A protein surface rich in lysine, arginine and glutamate is already well served by water, so a binder has to repay the cost of displacing it. That was the problem posed by this site on the enamine deaminase RidA from Betaproteobacteria, where a helix and its neighbouring loops mix charged side chains with a few nonpolar ones. The binder was a nanobody of 116 residues.

Target sequence: MKNVRITVYNHYVRVDQPKSLIFVSGQLARDDDGKMVGVGSMLEQTRQCLRNIEKSLVAAGASLSDVVWTTVYTVDMREFKQIVAAREEFFKDNLPTSTMVEVNHLSEPGLLVEIQAVAAI

Starting nanobody: QLQLVESGGGLVQAGGSLRLSCTASGSIFEAGWFRQGPGKEREFVAYIGYTGFRTYYADSVKGRFTISRDNAKNTLYLQMNSLKSEDTAVYYCAAEDLDGNDDDVWGKGTRVTVSS

Predicted structure:
């Protein structure tokens, strides 16, 4: 039985009259050179997706604490704990809303997870 | 399969301190400490999430006990301060394998005796 509060999402986030909405394209486990990172590791691939999201947010003048919505696509829901562990590392107090679903394939064999985010400032 | 081994139990005087350790054979997702006193059912003591950022304590130990973890060493800790005779129990660590199924794995326990 899990009576744990390991939740890395909120049930809702309300945004009233934001100055900007920032839409971050689905991020994959690729480094800045486009090379796949964390082959065979859901934990490392999720970390890389989140690093890529953070980098995009910084470039757009925001941070991870501004994220209000994420969608997680994985090829293997059996590895959900590794996805949650990585998200706990990146999202602390200001938790976004989230959906996680399993899909048959991502854009290249070996990619395990893709994460899309929306931020509001 | 993940295996857990507790250590650090022993005899301590009331008001004293003791630190329990739980060493895992692999990576731990979420974890906790439970205890079973003489003639009592096993009860929850403390919980810790994967990063250690989120913790939760039973009311009876809050403010006196601190759960922590070192993921590099696959080890959980329970720092027990201001011990009372009521804390006398066999202490068990429990954890979910990060790389396994959702079932909790239990250690065999370590005995703590608090003398008055």

All structures and effects on binding described here were computed, not measured. Residues are numbered sequentially along each chain, without an antibody numbering scheme.

At the outset, all three of the nanobody's binding loops met the target. Phe29 in CDR1 lay against the target helix, CDR2 reached from that helix to the adjacent loops, and the acidic CDR3 gathered around target Lys81. Each design made one change to the template, meaning the best design up to that point.

Introduced into CDR2, R54Q was a setback for predicted binding. Arg54 had rested against target Ile6 and hydrogen-bonded to the backbone of target Lys92. Glutamine is shorter and uncharged, and may have been unable to span both partners, although its position was too uncertain to tell. The template kept arginine.

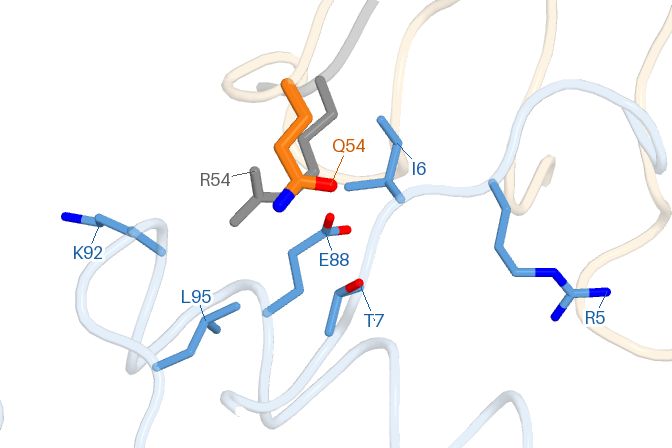
R54Q is shown near target Ile6, Thr7, Lys92 and Leu95, with the old side chain in gray, the new one in orange and target residues in blue. Dashes in these pictures mark polar contacts in a single prediction; the description keeps to bonds found in a majority of the models.

The T51H variant, set against the template, was predicted to be a far weaker binder. Thr51 in CDR2 had fitted against target Glu88 and Glu89, with a hydrogen bond to Glu88. The histidine could not be placed reliably, but its ring may have been too bulky for a position so close to the helix. The change was dropped.

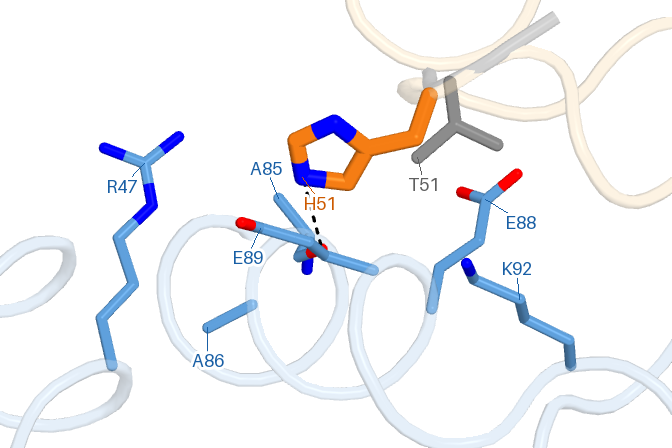
T51H is shown with target Ala85, Glu88, Glu89 and Lys92.

With T51K, the prediction was that the nanobody bound far worse. A positive charge might seem a natural replacement for threonine beside target Glu88 and Glu89, yet the lysine had no well-defined position. Together with the histidine result, this suggested that available room mattered more here than complementary charge. Thr51 stayed.

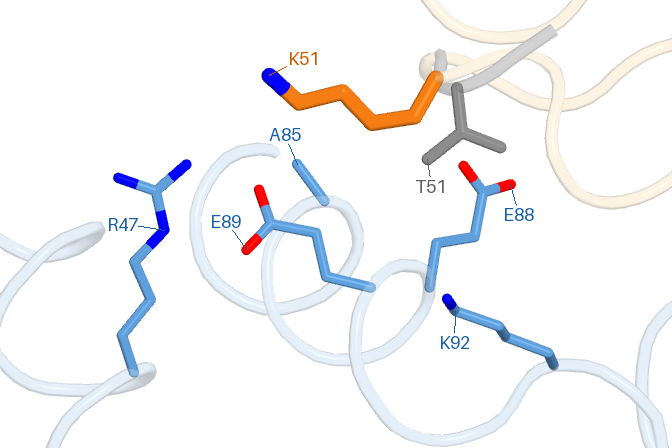
T51K is shown with target Arg47, Glu88, Glu89 and Lys92.

Placed in CDR3, D97W was a neutral change for modelled binding. Asp97 had hydrogen-bonded to target Lys81 through its backbone, and tryptophan did the same. A main-chain contact can survive a very different side chain, which probably explained the tolerance. The template was left as it was.

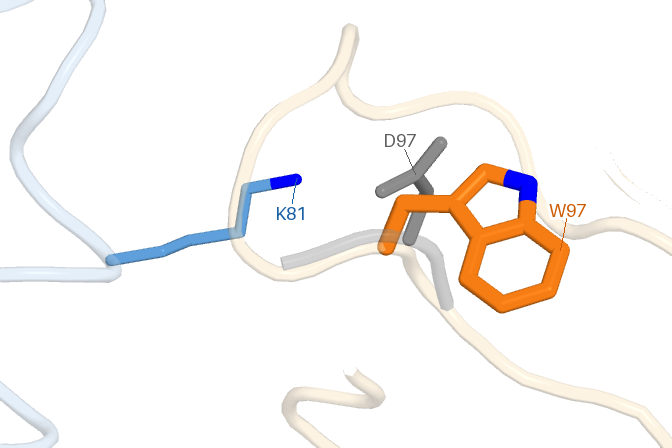
D97W is shown beside target Lys81.

Compared with the template, the D99E variant was computed to be an equivalent binder. Asp99 in CDR3 had made a hydrogen bond to target Gln82, whereas glutamate, one methylene longer, only grazed that residue. The bond was apparently worth little, as is common when water can satisfy both partners. Glutamate was not adopted.

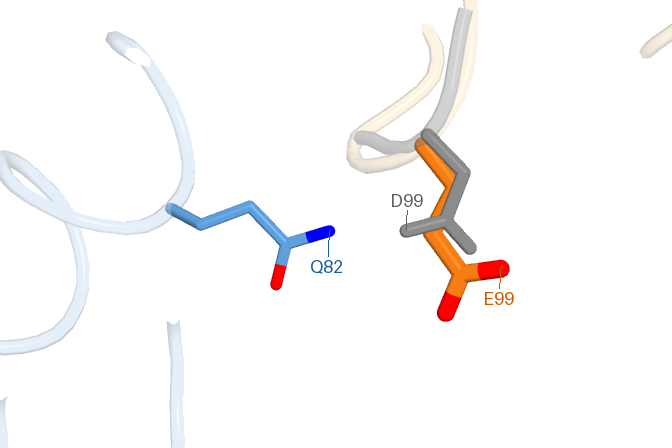
D99E is shown beside target Gln82.

As for D99Y, this variant was predicted to bind better. Tyrosine exchanged the hydrogen bond to target Gln82 for packing against the same residue, and its broad ring plausibly covered the glutamine more usefully than either acid could. Elsewhere, the nanobody's framework residue Phe34 gained a contact with target Met1. This design became the template.

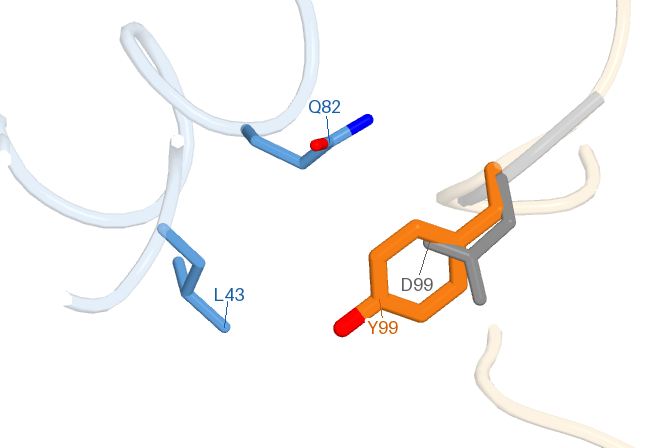
D99Y is shown with target Leu43 and Gln82.

Introduced near the end of CDR3, D104P was an improvement for predicted binding. Asp104 had touched target Met1 and hydrogen-bonded to its backbone, while proline made no lasting contact with the target, so the local contacts did not explain the gain. Proline restricts backbone motion and may have favored a useful loop shape. Nanobody Tyr56 also came to rest on target Ile6. The change was carried forward alongside D99Y.

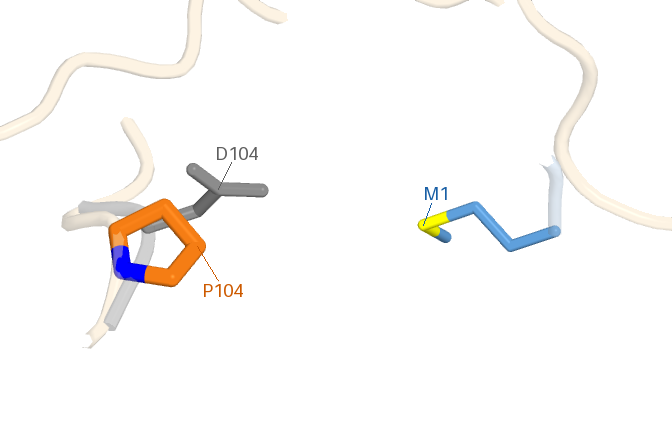
D104P is shown with target Met1.

The F29Y variant, set against this template, was a far weaker binder in the prediction. Phe29 in CDR1 had nestled against target Lys81, Val84 and Ala85, and tyrosine met the same residues, so no lost partner accounted for the drop. The likely difficulty was the added hydroxyl, which is costly to bury without a hydrogen bond and may have crowded a snug, largely nonpolar patch. Phenylalanine was retained.

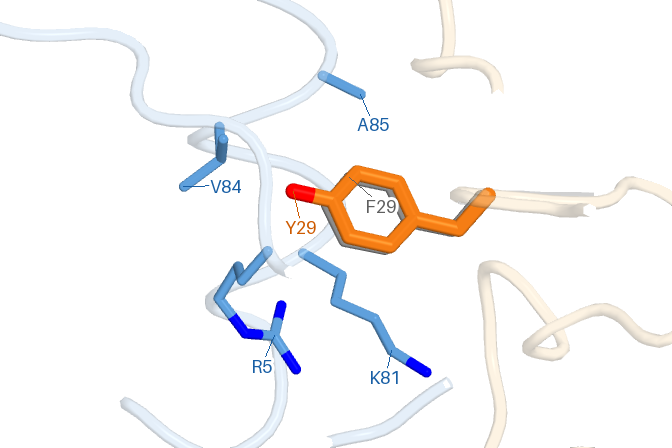
F29Y is shown with target Arg5, Lys81, Val84 and Ala85.

In the case of N101Y, the nanobody was expected to bind about as well as before. Asn101 in CDR3 had offered a backbone hydrogen bond to target Lys81. Tyrosine instead lay against target Arg78 and Phe80, while nanobody Asp102 lost its own contact with Phe80. The gains and losses may simply have cancelled, and the change was not kept.

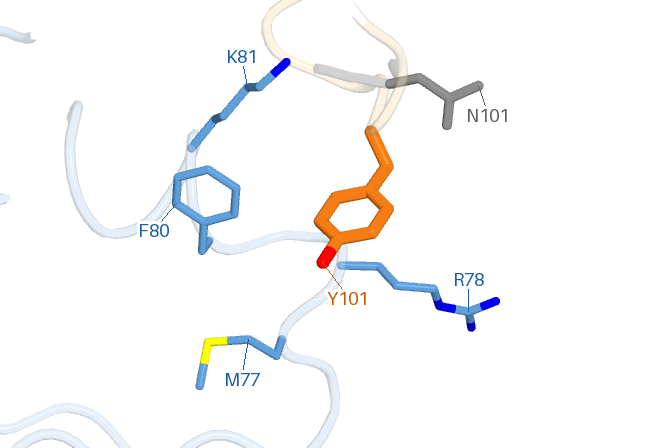
N101Y is shown with target Met77, Arg78, Phe80 and Lys81.

Made in CDR2, T51A was a neutral change for computed binding. Alanine still sat against target Glu88 and Glu89 and, though it lacks threonine's hydroxyl, hydrogen-bonded to Glu88 through its backbone. Nanobody Tyr47 lost contact with target Val4. Read beside the histidine and lysine designs, this implied that small size was the main requirement at position 51. The template kept threonine.

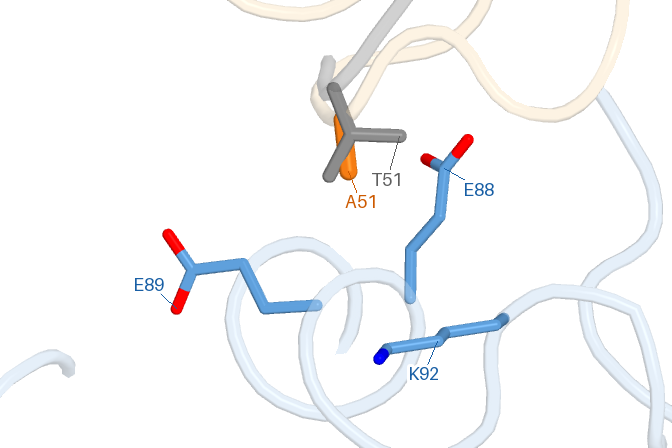
T51A is shown with target Glu88, Glu89 and Lys92.

Relative to the template, the I48L variant was modelled as an equivalent binder. Ile48, at the start of CDR2, had only brushed target Ile6, and leucine did no more. Swapping two nonpolar isomers at such a marginal contact presumably altered little that the target could sense. Isoleucine remained.

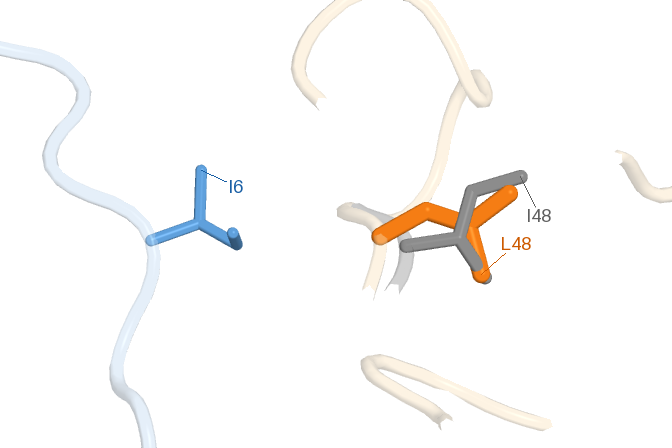
I48L is shown beside target Ile6.

With D102E, predicted binding stayed about the same. Asp102 in CDR3 had leaned on target Phe80, whereas the longer glutamate gave up that contact and only skimmed target Lys81. The negative charge was preserved, and the Phe80 contact seemed to contribute little. Aspartate stayed in the template.

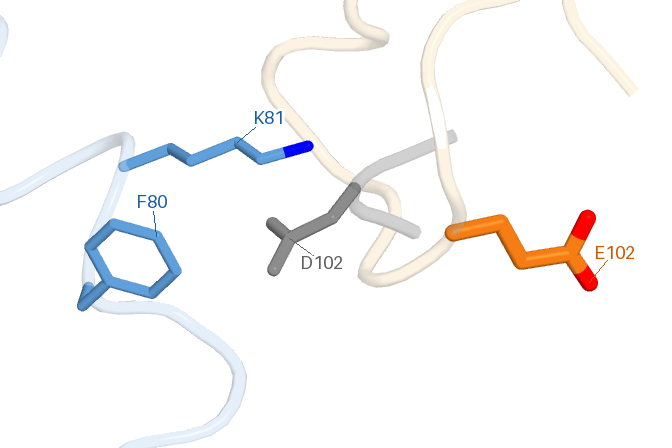
D102E is shown with target Phe80 and Lys81.

Introduced into CDR1, F29A was a large setback for predicted binding. Alanine kept the contact with target Lys81 but no longer reached Val84 or Ala85. Nanobody Glu30 and Tyr47 gained packing against target Arg5, and nanobody Thr51 gained a backbone hydrogen bond to target Glu88, but these did not make up the loss. Since tyrosine had also fared badly, the patch seemed to need both the bulk and the nonpolar tip of Phe29, which stayed.

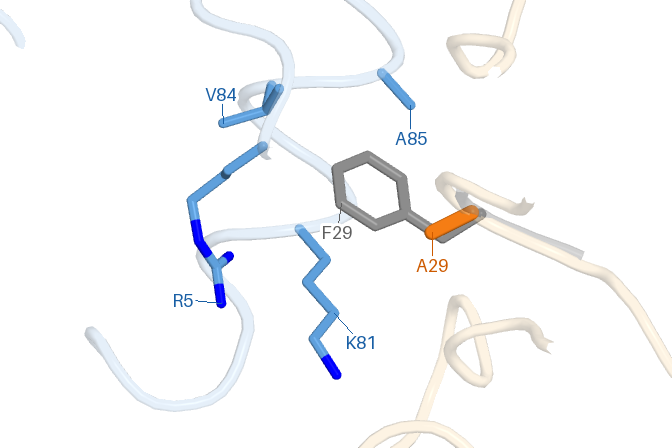
F29A is shown with target Arg5, Lys81, Val84 and Ala85.

The Y99N variant, set against the template, was computed to be a weaker binder. Asparagine restored a hydrogen bond to target Gln82 at the expense of the ring's packing. Aspartate, glutamate and asparagine had now all fallen short of tyrosine, which suggested that covering Gln82 was worth more than a polar link to it. Tyr99 was kept.

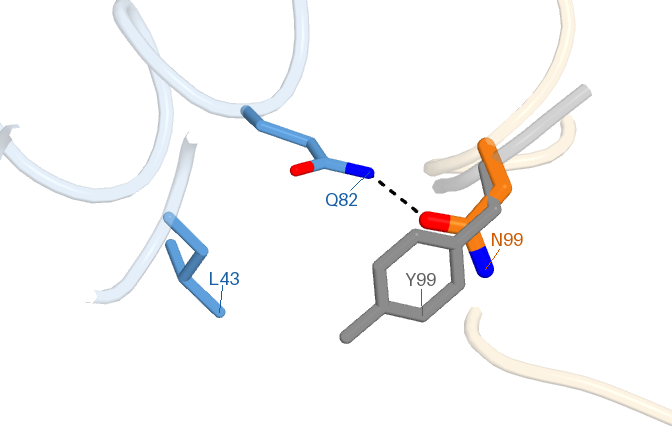
Y99N is shown with target Leu43 and Gln82.

As for F53Y, this variant was predicted to bind about the same. Phe53 in CDR2 had lain against target Lys92 and Asp93, and tyrosine kept both contacts while adding a hydrogen bond to Asp93. This polar loop could apparently accommodate a hydroxyl, though the new bond may only have replaced one with water. The template was unchanged.

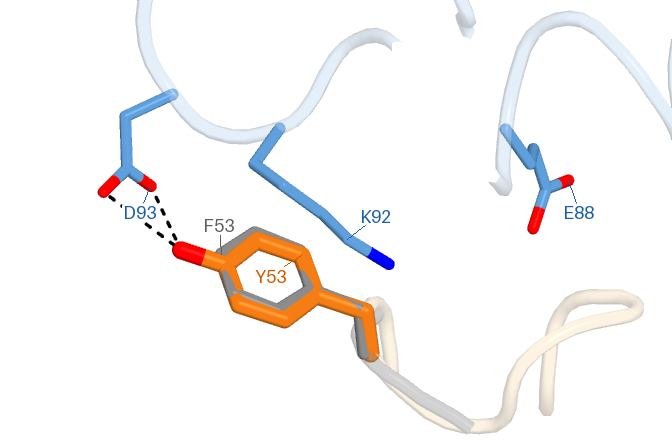
F53Y is shown with target Glu88, Lys92 and Asp93.

Placed in CDR1, E30W was an improvement for modelled binding. Glu30 had formed a salt bridge with target Arg5, touched target Ile6 and hydrogen-bonded to its backbone. Tryptophan gave up those polar links, spanned target Ile6 and Val84, and hydrogen-bonded to target Glu88. Nanobody Thr51 lost its own bond to Glu88, while nanobody Arg54 gained one to the backbone of target Thr7. The indole probably suited this spot because it can cover nonpolar surface while donating a hydrogen bond. The change was kept.

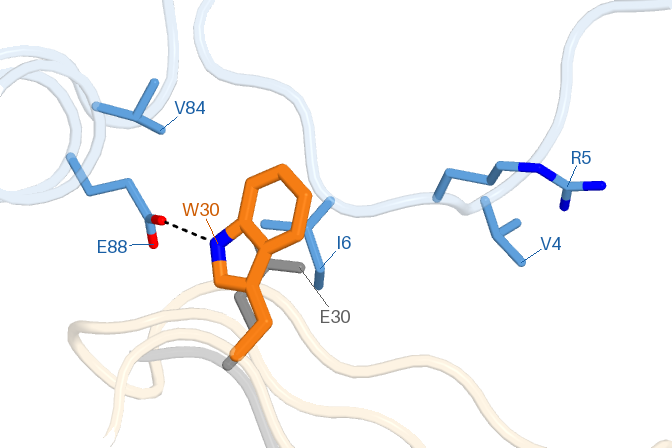
E30W is shown with target Arg5, Ile6, Val84 and Glu88.

The best design overall was E30W+D99Y+D104P, which had a confidently modelled interface and was predicted to bind far better than the starting nanobody.

Final nanobody: QLQLVESGGGLVQAGGSLRLSCTASGSIFWAGWFRQGPGKEREFVAYIGYTGFRTYYADSVKGRFTISRDNAKNTLYLQMNSLKSEDTAVYYCAAEDLYGNDDPVWGKGTRVTVSS

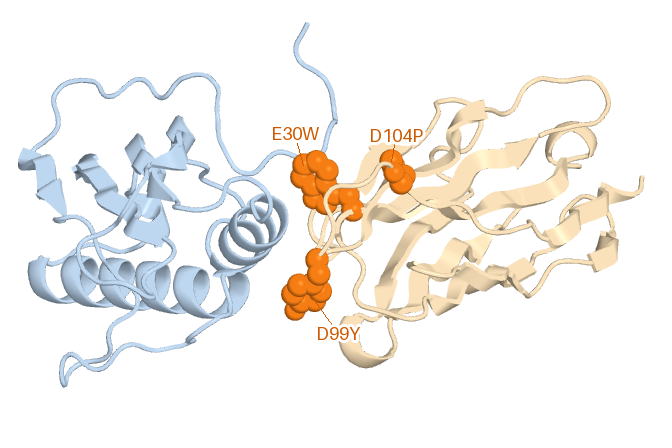
The whole final complex is shown with the target in pale blue, the nanobody in pale orange and the side chains of E30W+D99Y+D104P as orange spheres.

Against this target, the predictions favored aromatic cover of the helix and the nearby loop: phenylalanine at nanobody position 29 over target Lys81, Val84 and Ala85, tryptophan at 30 between target Ile6 and Val84, and tyrosine at 99 on target Gln82. They also favored a small residue at 51, a long arginine at 54 to reach the target backbone, and proline at 104 despite its lack of steady contact. Nanobody Tyr50 on the helix and Glu96 paired with target Lys81 were also part of the interface, but were never varied. The changes tried at 48, 53, 97, 101 and 102 made little predicted difference. The choices to avoid were a hydroxyl or a loss of bulk at 29, a large residue at 51 even with a complementary charge, glutamine at 54, and smaller polar side chains at 99.